User: A glutamine sits partway along a helix of the bacterial putative pre-16S rRNA nuclease, between a hydrophobic patch and a strand. I want to understand how a nanobody fits around it.

The target is: MRRLGIDFGDKRIGIAISDPTGLIATGIAMIGKGETFEPDIREIKRLIKKYDGVAEIVVGMPKTLAGKTGPQAEKVMAFIEALKNEFKLNIVAWDERLTTAEAERGLIEAGLSREKRKRVIDQSAAAVILQSYLDRKRKP

The starting nanobody is: QLQLVESGGGLVQAGGSLRLSCTASGSSIIMGWFRQGPGKEREFVAVINVFFGTTYYVDSVKGRFTISRDNAKNTLYLQMNSLKSEDTAVYYCAAAPIRNPFKFYWGKGTRVTVSS

Predicted complex (target, then binder):
């Protein structure tokens, strides 16, 4: 069964999907956020239908520097509750944060703006989150 | 781990063209080209997001170089047109793998020499 991965960012929502056997994650969409969750969930429903359904929805849960819950984590928790209200699926909060310090250092040295670095890295976040979940689920 | 093998370097006259290739042994989220000229630090040339194809280039190569990728062959390309002597460098393929995105892996490099 396919799994869906979600990166609920500040301005955009990243979406990834697995293959039918649940082994390999691929990024499939970047959604511009609406003022409410309804348009975002509508697009997610469309994507799930396009791929003939999913067994689980995995949502990345951000950490602060001290591991504390912050305003972004609160928004993610509210989004997860909205997903639970709309879907009869298992909704997994996956406590994983992406850092690509070596890759970002290379991009900084080359003079890419902070916005461009963030955009390139953020486009992959949902796939990395989902792949991490799939790999952990397969290992004892 | 992720292995990267570059090819396509060589000697070319100014104004000429070359295409570099890089084959990767595994899945990546970001791939790119960097170069190191004589007596210089390594600099960014171009990067591509594997899933969406979004590209960025250093200003000095815009309009002359094109980064692209063949997903089926897991191969990254750099088409270099209108080459200049300042493009002389060792060109490195680089990639961030999906399963270890905190580490950028590097190829051994391929030498490009542009004669005037």
């Amino acid at each position: 069964m396919r799994r869906l991965g979600i990166d609920f960012g500040d301005k955009r929502i990243g979406i990834a999907i697995s293959d039918p056997t649940g082994l390999i994650a691929t990024g499939i969409a970047m959604i511009g956020k609406g003022e409410t969750f309804e348009p975002d969930i509508r697009e997610i429903k469309r994507l799930i239908k396009k791929y003939d359904g999913v067994a689980e929805i995995v949502v990345g849960m951000p950490k602060t520097l001290a591991g504390k819950t912050g305003p972004q984590a609160e928004k993610v928790m509210a989004f997860i509750e909205a997903l639970k209200n709309e879907f009869k699926l298992n909704i997994v909060a996956w406590d994983e944060r992406l850092t690509t310090a070596e890759a970002e250092r290379g991009l900084i040295e080359a003079g890419l703006s902070r916005e461009k670095r963030k955009r390139v890295i953020d486009q992959s976040a949902a796939a990395v989150i989902l792949q991490s979940y799939l790999d952990r689920k397969r290992k004892p | 781990q992720l292995q990267l093998v570059e090819s396509g370097g060589g000697l070319v006259q100014a104004g000429g063209s070359l295409r570099l290739s890089c084959t990767a042994s595994g899945s990546s989220i970001i791939m790119g080209w960097f170069r190191q000229g004589p007596g210089k630090e390594r600099e960014f040339v171009a990067v591509i997001n594997v899933f969406f194809g979004t590209t960025y280039y250093v200003d000095s190569v815009k309009g002359r170089f094109t980064i692209s990728r063949d997903n089926a062959k897991n191969t990254l390309y750099l088409q270099m047109n209108s080459l200049k002597s300042e493009d002389t460098a060792v060109y490195y393929c680089a990639a961030a793998p999906i399963r270890n995105p905190f580490k950028f892996y590097w190829g051994k490099g391929t030498r490009v020499t542009v004669s005037s």

Expert: That glutamine is target Q123. Numbering runs sequentially along each chain rather than following an antibody scheme. All structures and outcomes here are computed, with no experiment behind them. Substitutions are always in the binder, and each design is compared with the reference, the best design so far.

User: Before I put N49S on the order sheet, does it hurt binding?

Expert: Yes, predicted binding suffers badly. Binder N49 rests against target Q123 and hydrogen-bonds to target S124. With serine, no reliable bound arrangement emerges, perhaps because it is too small to fill that space.

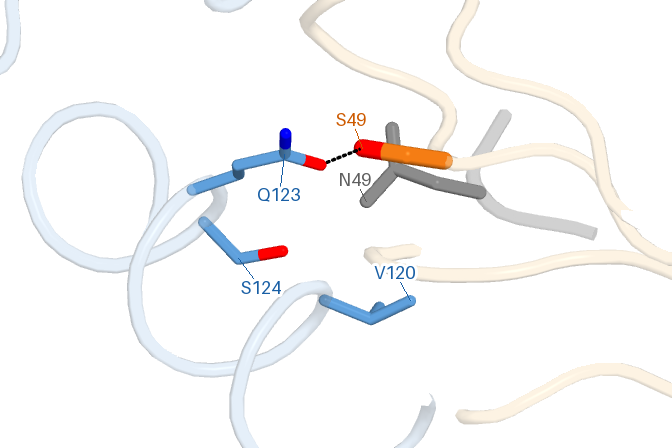
N49S is shown with the old side chain in gray, the new one in orange and target V120, Q123 and S124 in blue. Only one of the repeated predictions is pictured each time, with dashes for its possible hydrogen bonds; the discussion ignores those that don't recur across predictions.

User: What is the net effect of F51Q?

Expert: A large net loss in predicted binding. Binder F51 lies between the target's strand, at T26 and G27, and its helix, at S124 and A127. The glutamine design has no dependable pose, which suggests that a polar amide cannot replace the ring in this groove.

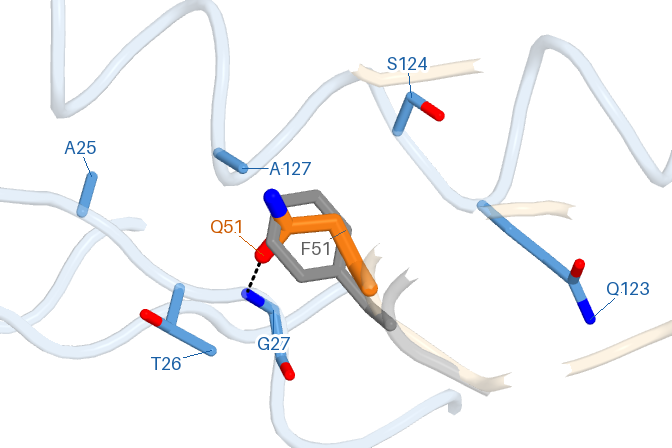
F51Q is shown with target T26, G27, S124 and A127.

User: How would you characterise the impact of P101Y on the bound state?

Expert: The modelled bound state is strongly destabilised. Tyrosine keeps proline's contact with target V128 and adds packing and a hydrogen bond to the backbone of target T99. However, binder N49 loses its packing against target Q123, as does binder R99 against target D135. The bulky ring may shift the loop at the expense of other contacts.

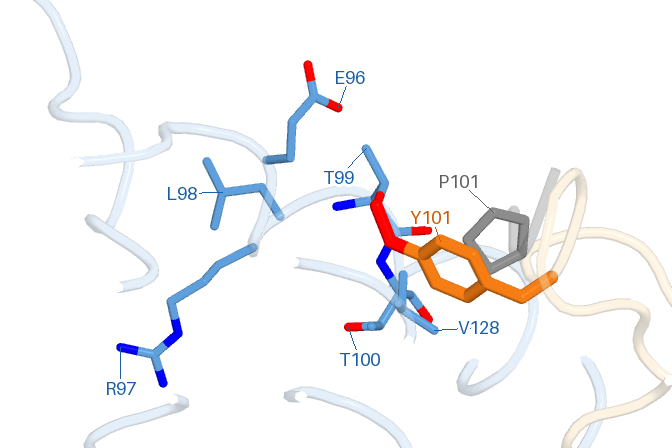
P101Y is shown with target L98, T99 and V128.

User: Would P101S be a gain or a loss?

Expert: A large predicted loss. Where proline sits against target V128, serine leaves the binder without a convincing placement. Since both a large and a small replacement fare poorly, proline's restraint on the backbone may be what matters.

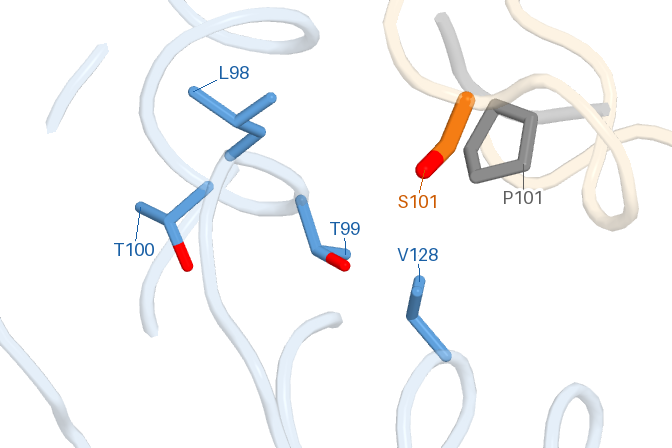
P101S is shown with target T99, T100 and V128.

User: How would you describe the impact of F51T?

Expert: Strongly negative, by the prediction. The groove around target G27 and A127 again loses its aromatic occupant, and the pose becomes uncertain. Threonine is probably too short to span strand and helix.

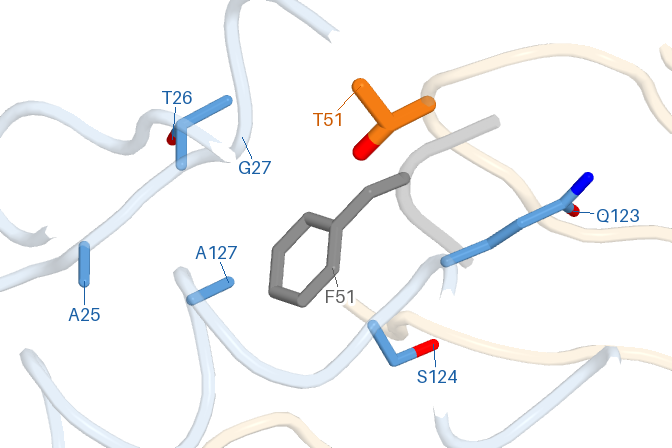
F51T is shown with target T26, G27, S124 and A127.

User: Does R99E hurt binding?

Expert: Yes, binding is expected to suffer greatly. Binder R99 lies against target Q131 and forms a salt bridge with target D135, though it is also near the positive target R138. The glutamate design cannot be placed with confidence. Repulsion from D135 plausibly outweighs any attraction to R138.

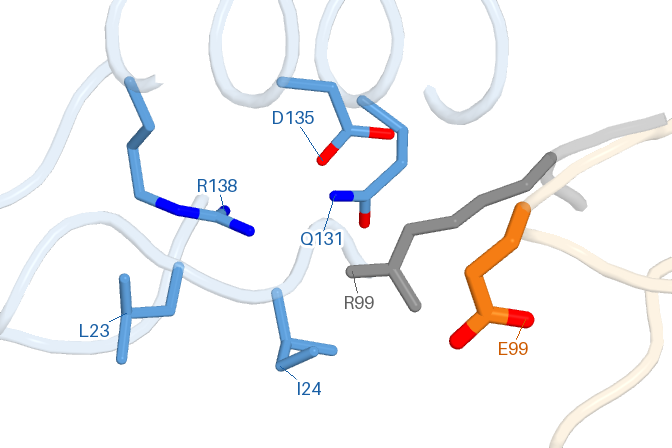
R99E is laid onto the earlier design's pose beside target Q131, D135 and R138.

User: What is the net effect of combining R99N, F102H and F104R?

Expert: A large net loss in computed binding, with no trustworthy pose. In the reference, binder F102 only grazes target E102, and binder F104 has no consistent partner. Removing the salt bridge from binder R99 to target D135 is a natural suspect, but this design cannot separate the substitutions.

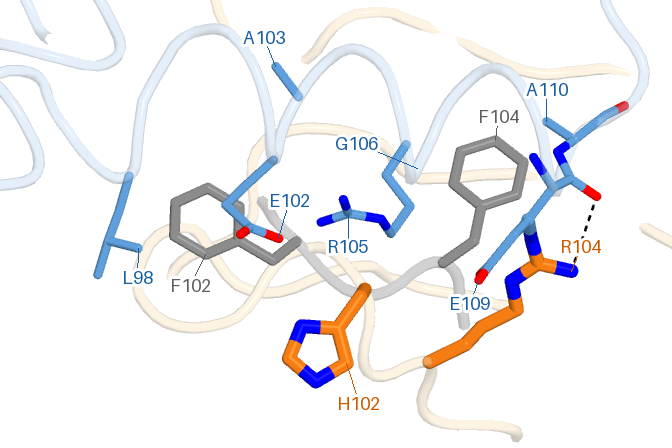
F102H and F104R are shown with target E102, A103, G106 and E109.

User: How does N49T affect the bound state?

Expert: It is predicted to be stabilised, and this design becomes the reference. Asparagine's hydrogen bond to target S124 gives way to one from threonine to target Q123, along with packing against target V120. Binder V47 also meets target L112. Serine offers a hydroxyl too, so threonine's extra methyl group probably makes the difference, supplying hydrophobic contact and orienting the hydroxyl.

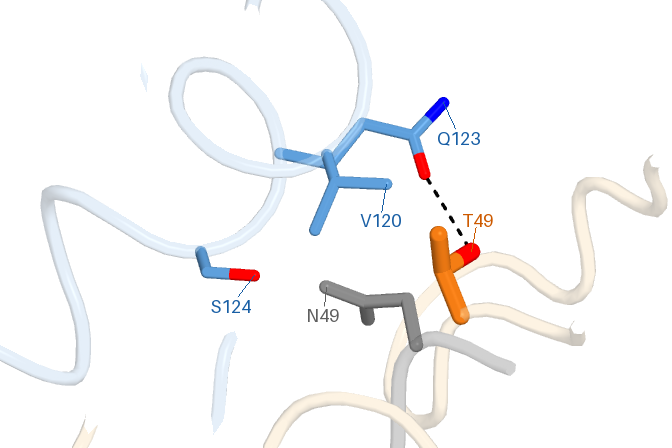
N49T is shown with target V120, Q123 and S124.

User: Would Y56R be a gain or a loss?

Expert: A heavy loss in modelled binding. Binder Y56 lies along target K116 and R119, and with arginine no credible complex emerges. Placing a positive charge beside these basic side chains probably causes repulsion.

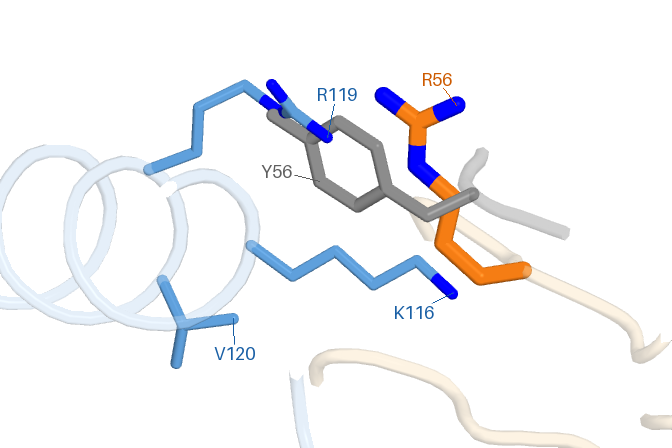
Y56R is shown with target K116, R119 and V120.

User: How would you describe the impact of F102R?

Expert: Negligible, as far as the prediction goes, so the reference keeps F102. Packing against target A103 is exchanged for a hydrogen bond between the binder's backbone and that of target E102. Such a bond needs no particular side chain, and the position seems tolerant.

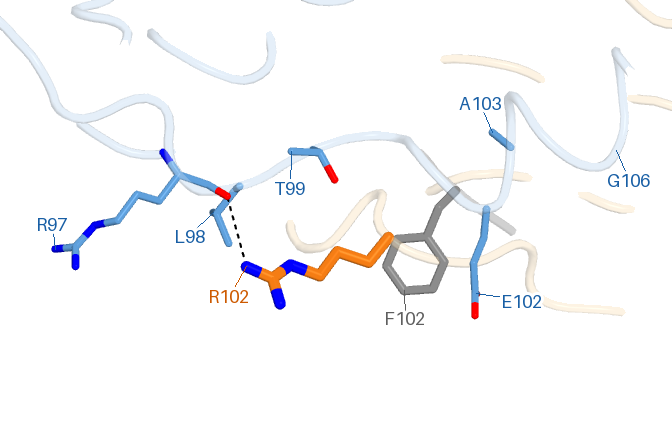
F102R is shown with target T99, E102 and A103.

User: Before I order A96M, does it hurt binding?

Expert: No, it is predicted to help, and it joins N49T in the reference. Alanine makes no lasting contact, whereas methionine reaches target A103 and G106. These small residues probably leave a hollow on the helix that a long, flexible, nonpolar side chain can fill. Nearby, binder F102 gains contact with target T99 and V128, while binder P101 loses its contact with V128.

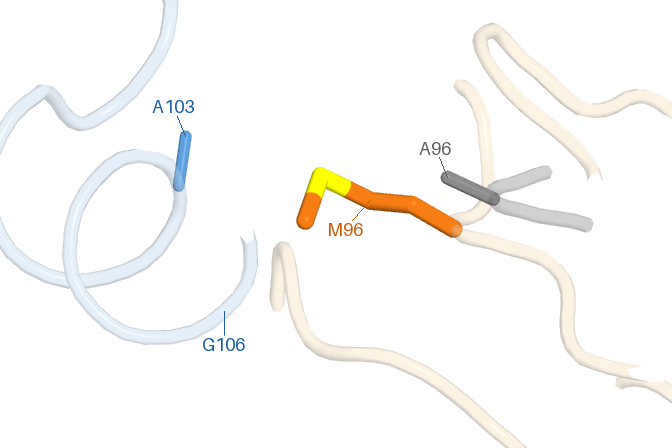
A96M is shown with target A103 and G106.

User: What is the net effect of R99E on this reference?

Expert: Again a large net loss in predicted binding. Glutamate finds no steady partner, so the salt bridge to target D135 and the packing against target Q131 disappear. Binder F102 also comes away from target T99. The apparent need for a positive charge here persists in the new background.

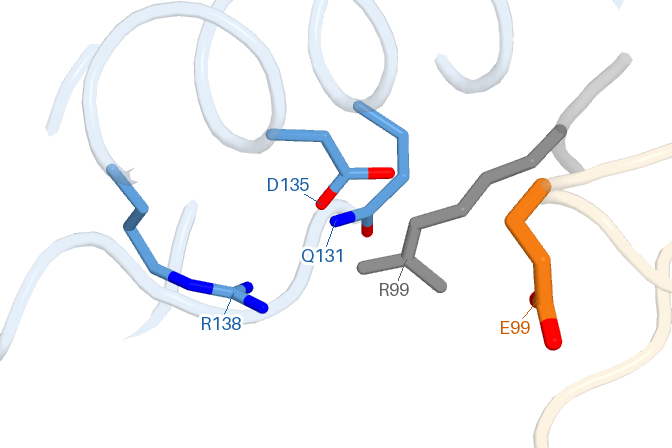
R99E is shown with target Q131, D135 and R138.

User: How would you characterise the bound state with I30V, Y56D and F102K together?

Expert: It is stabilised in the model, and all three pass into the reference. Binder D56 keeps tyrosine's contact with target K116 and adds salt bridges to target K116 and R119. Binder V30 retains target V120 but gives up L107, while binder K102 retains target E102 but gives up T99 and V128.

Elsewhere, binder F34 meets target L112, binder F44 moves from target L112 to K116, binder T54 reaches target R119, and binder F52 leaves target G27. Charge pairing at binder position 56 is an attractive explanation, consistent with the Y56R result, but no design isolates it.

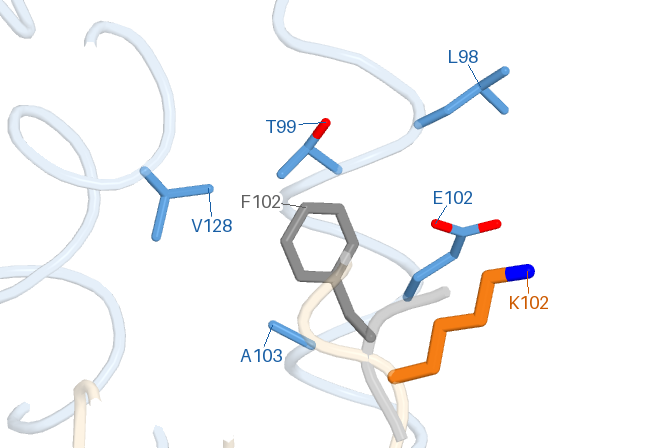
F102K is shown with target T99, E102, A103 and V128.

User: Would V30W be a gain or a loss?

Expert: A large loss is expected. Tryptophan keeps valine's contact with target V120 and reaches target L107, but binder M96 and F104 both lose L107. Binder F104 picks up target G106 and E109, and binder F44 regains target L112. The big ring seems to crowd its neighbours out of place, so added contacts need not mean a better fit.

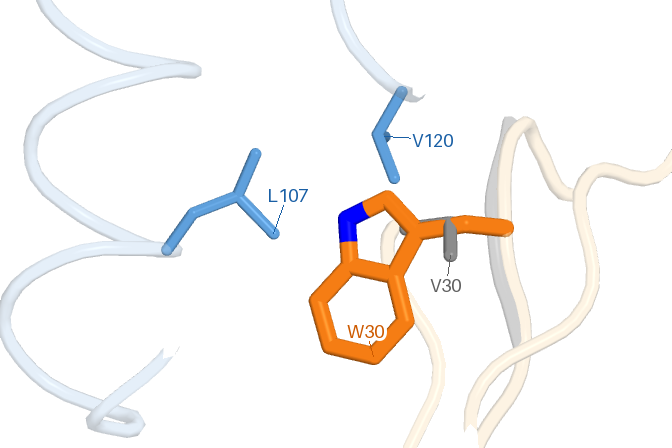
V30W is shown with target L107 and V120.

User: How would you describe the impact of P101R?

Expert: Negative, according to the prediction. Arginine still touches target A103 and V128, but proline's packing against target T99 and its backbone-to-backbone hydrogen bond with A103 are gone. Binder I98 loses target V128 and binder R99 loses packing against target D135, although binder F52 recovers target G27. This again suggests that proline holds the loop in shape.

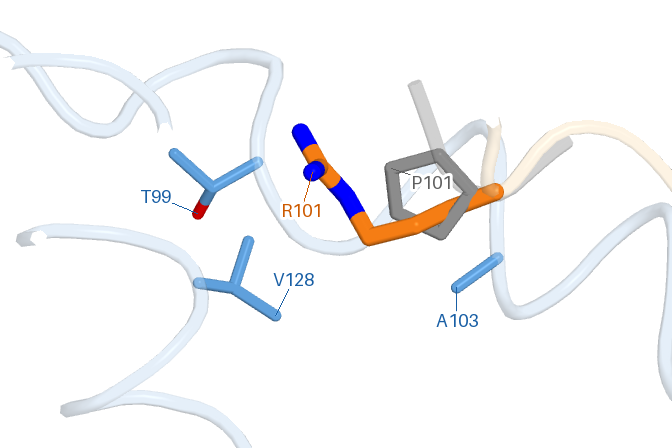
P101R is shown with target T99, A103 and V128.

User: Does I29T hurt binding?

Expert: Yes, computed binding suffers. Binder I29 touches target S124 and V128, while threonine keeps only S124. The shorter, more polar side chain probably leaves the valine's hydrophobic surface less well covered.

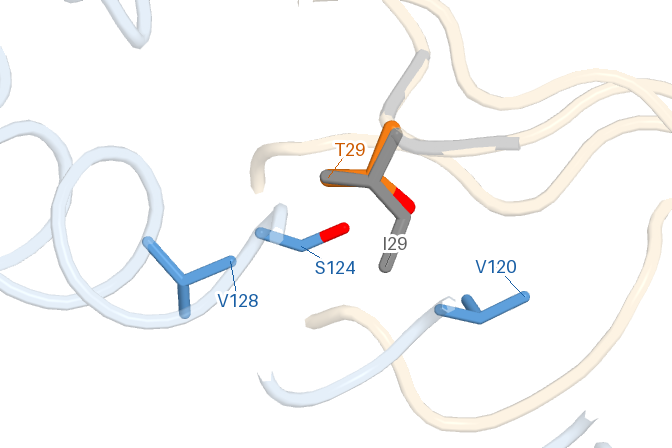
I29T is shown with target V120, S124 and V128.

User: What is the net effect of F51L, F52M and I98Q together?

Expert: A large net loss in modelled binding. Binder L51 keeps target G27 but trades T26, S124 and A127 for I28 and M30, leaving the helix. Binder M52 keeps target M30 and Q123, adding a backbone hydrogen bond to the latter, but loses I28 and A29. Binder Q98 stays against target A127 and hydrogen-bonds to target Q131 and the A25 backbone, yet loses V128.

Binder T54, R99 and P101 also lose packing against target R119, D135 and T99, respectively. The new polar bonds apparently fail to repay the lost hydrophobic fit, though no single substitution can be blamed.

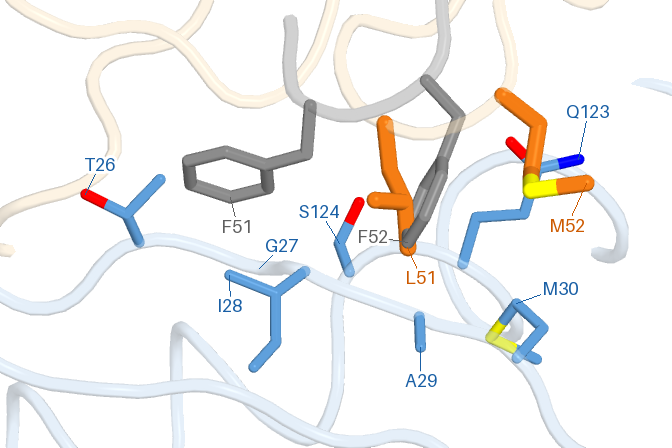
F51L and F52M are shown with target G27, I28, M30, Q123 and S124.

User: Which design comes out best overall?

Expert: The one carrying I30V, N49T, Y56D, A96M and F102K. It is predicted to bind far better than the starting nanobody, and its interface is modelled with confidence.

Its sequence is: QLQLVESGGGLVQAGGSLRLSCTASGSSIVMGWFRQGPGKEREFVAVITVFFGTTDYVDSVKGRFTISRDNAKNTLYLQMNSLKSEDTAVYYCAAMPIRNPKKFYWGKGTRVTVSS

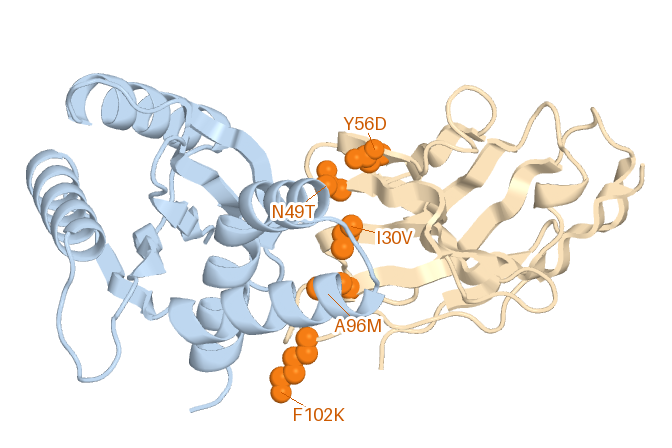
The whole final complex is shown with the target in pale blue, the binder in pale orange and the side chains that differ from the start as orange spheres.

User: So what does this target want from a binder?

Expert: The predictions favor a hydrophobic centre with matched charges at its edges. Binder F51 and F52 cover the target's strand and adjoining helix, while binder I29 and I98 gather around target V128, with P101 apparently shaping the loop. Threonine suits binder position 49, combining a hydrogen bond to target Q123 with nonpolar contact, and methionine at binder position 96 reaches target A103 and G106.

At the edges, they favor binder R99 opposite target D135 and, less certainly, an acid at binder position 56 opposite target K116 and R119. Binder position 102 appears to accept a basic side chain. On the binder, they argue against glutamate at 99, arginine at 56, smaller polar residues at 29 or 51, serine at 49, a bulky ring at 30, and replacing the proline at 101.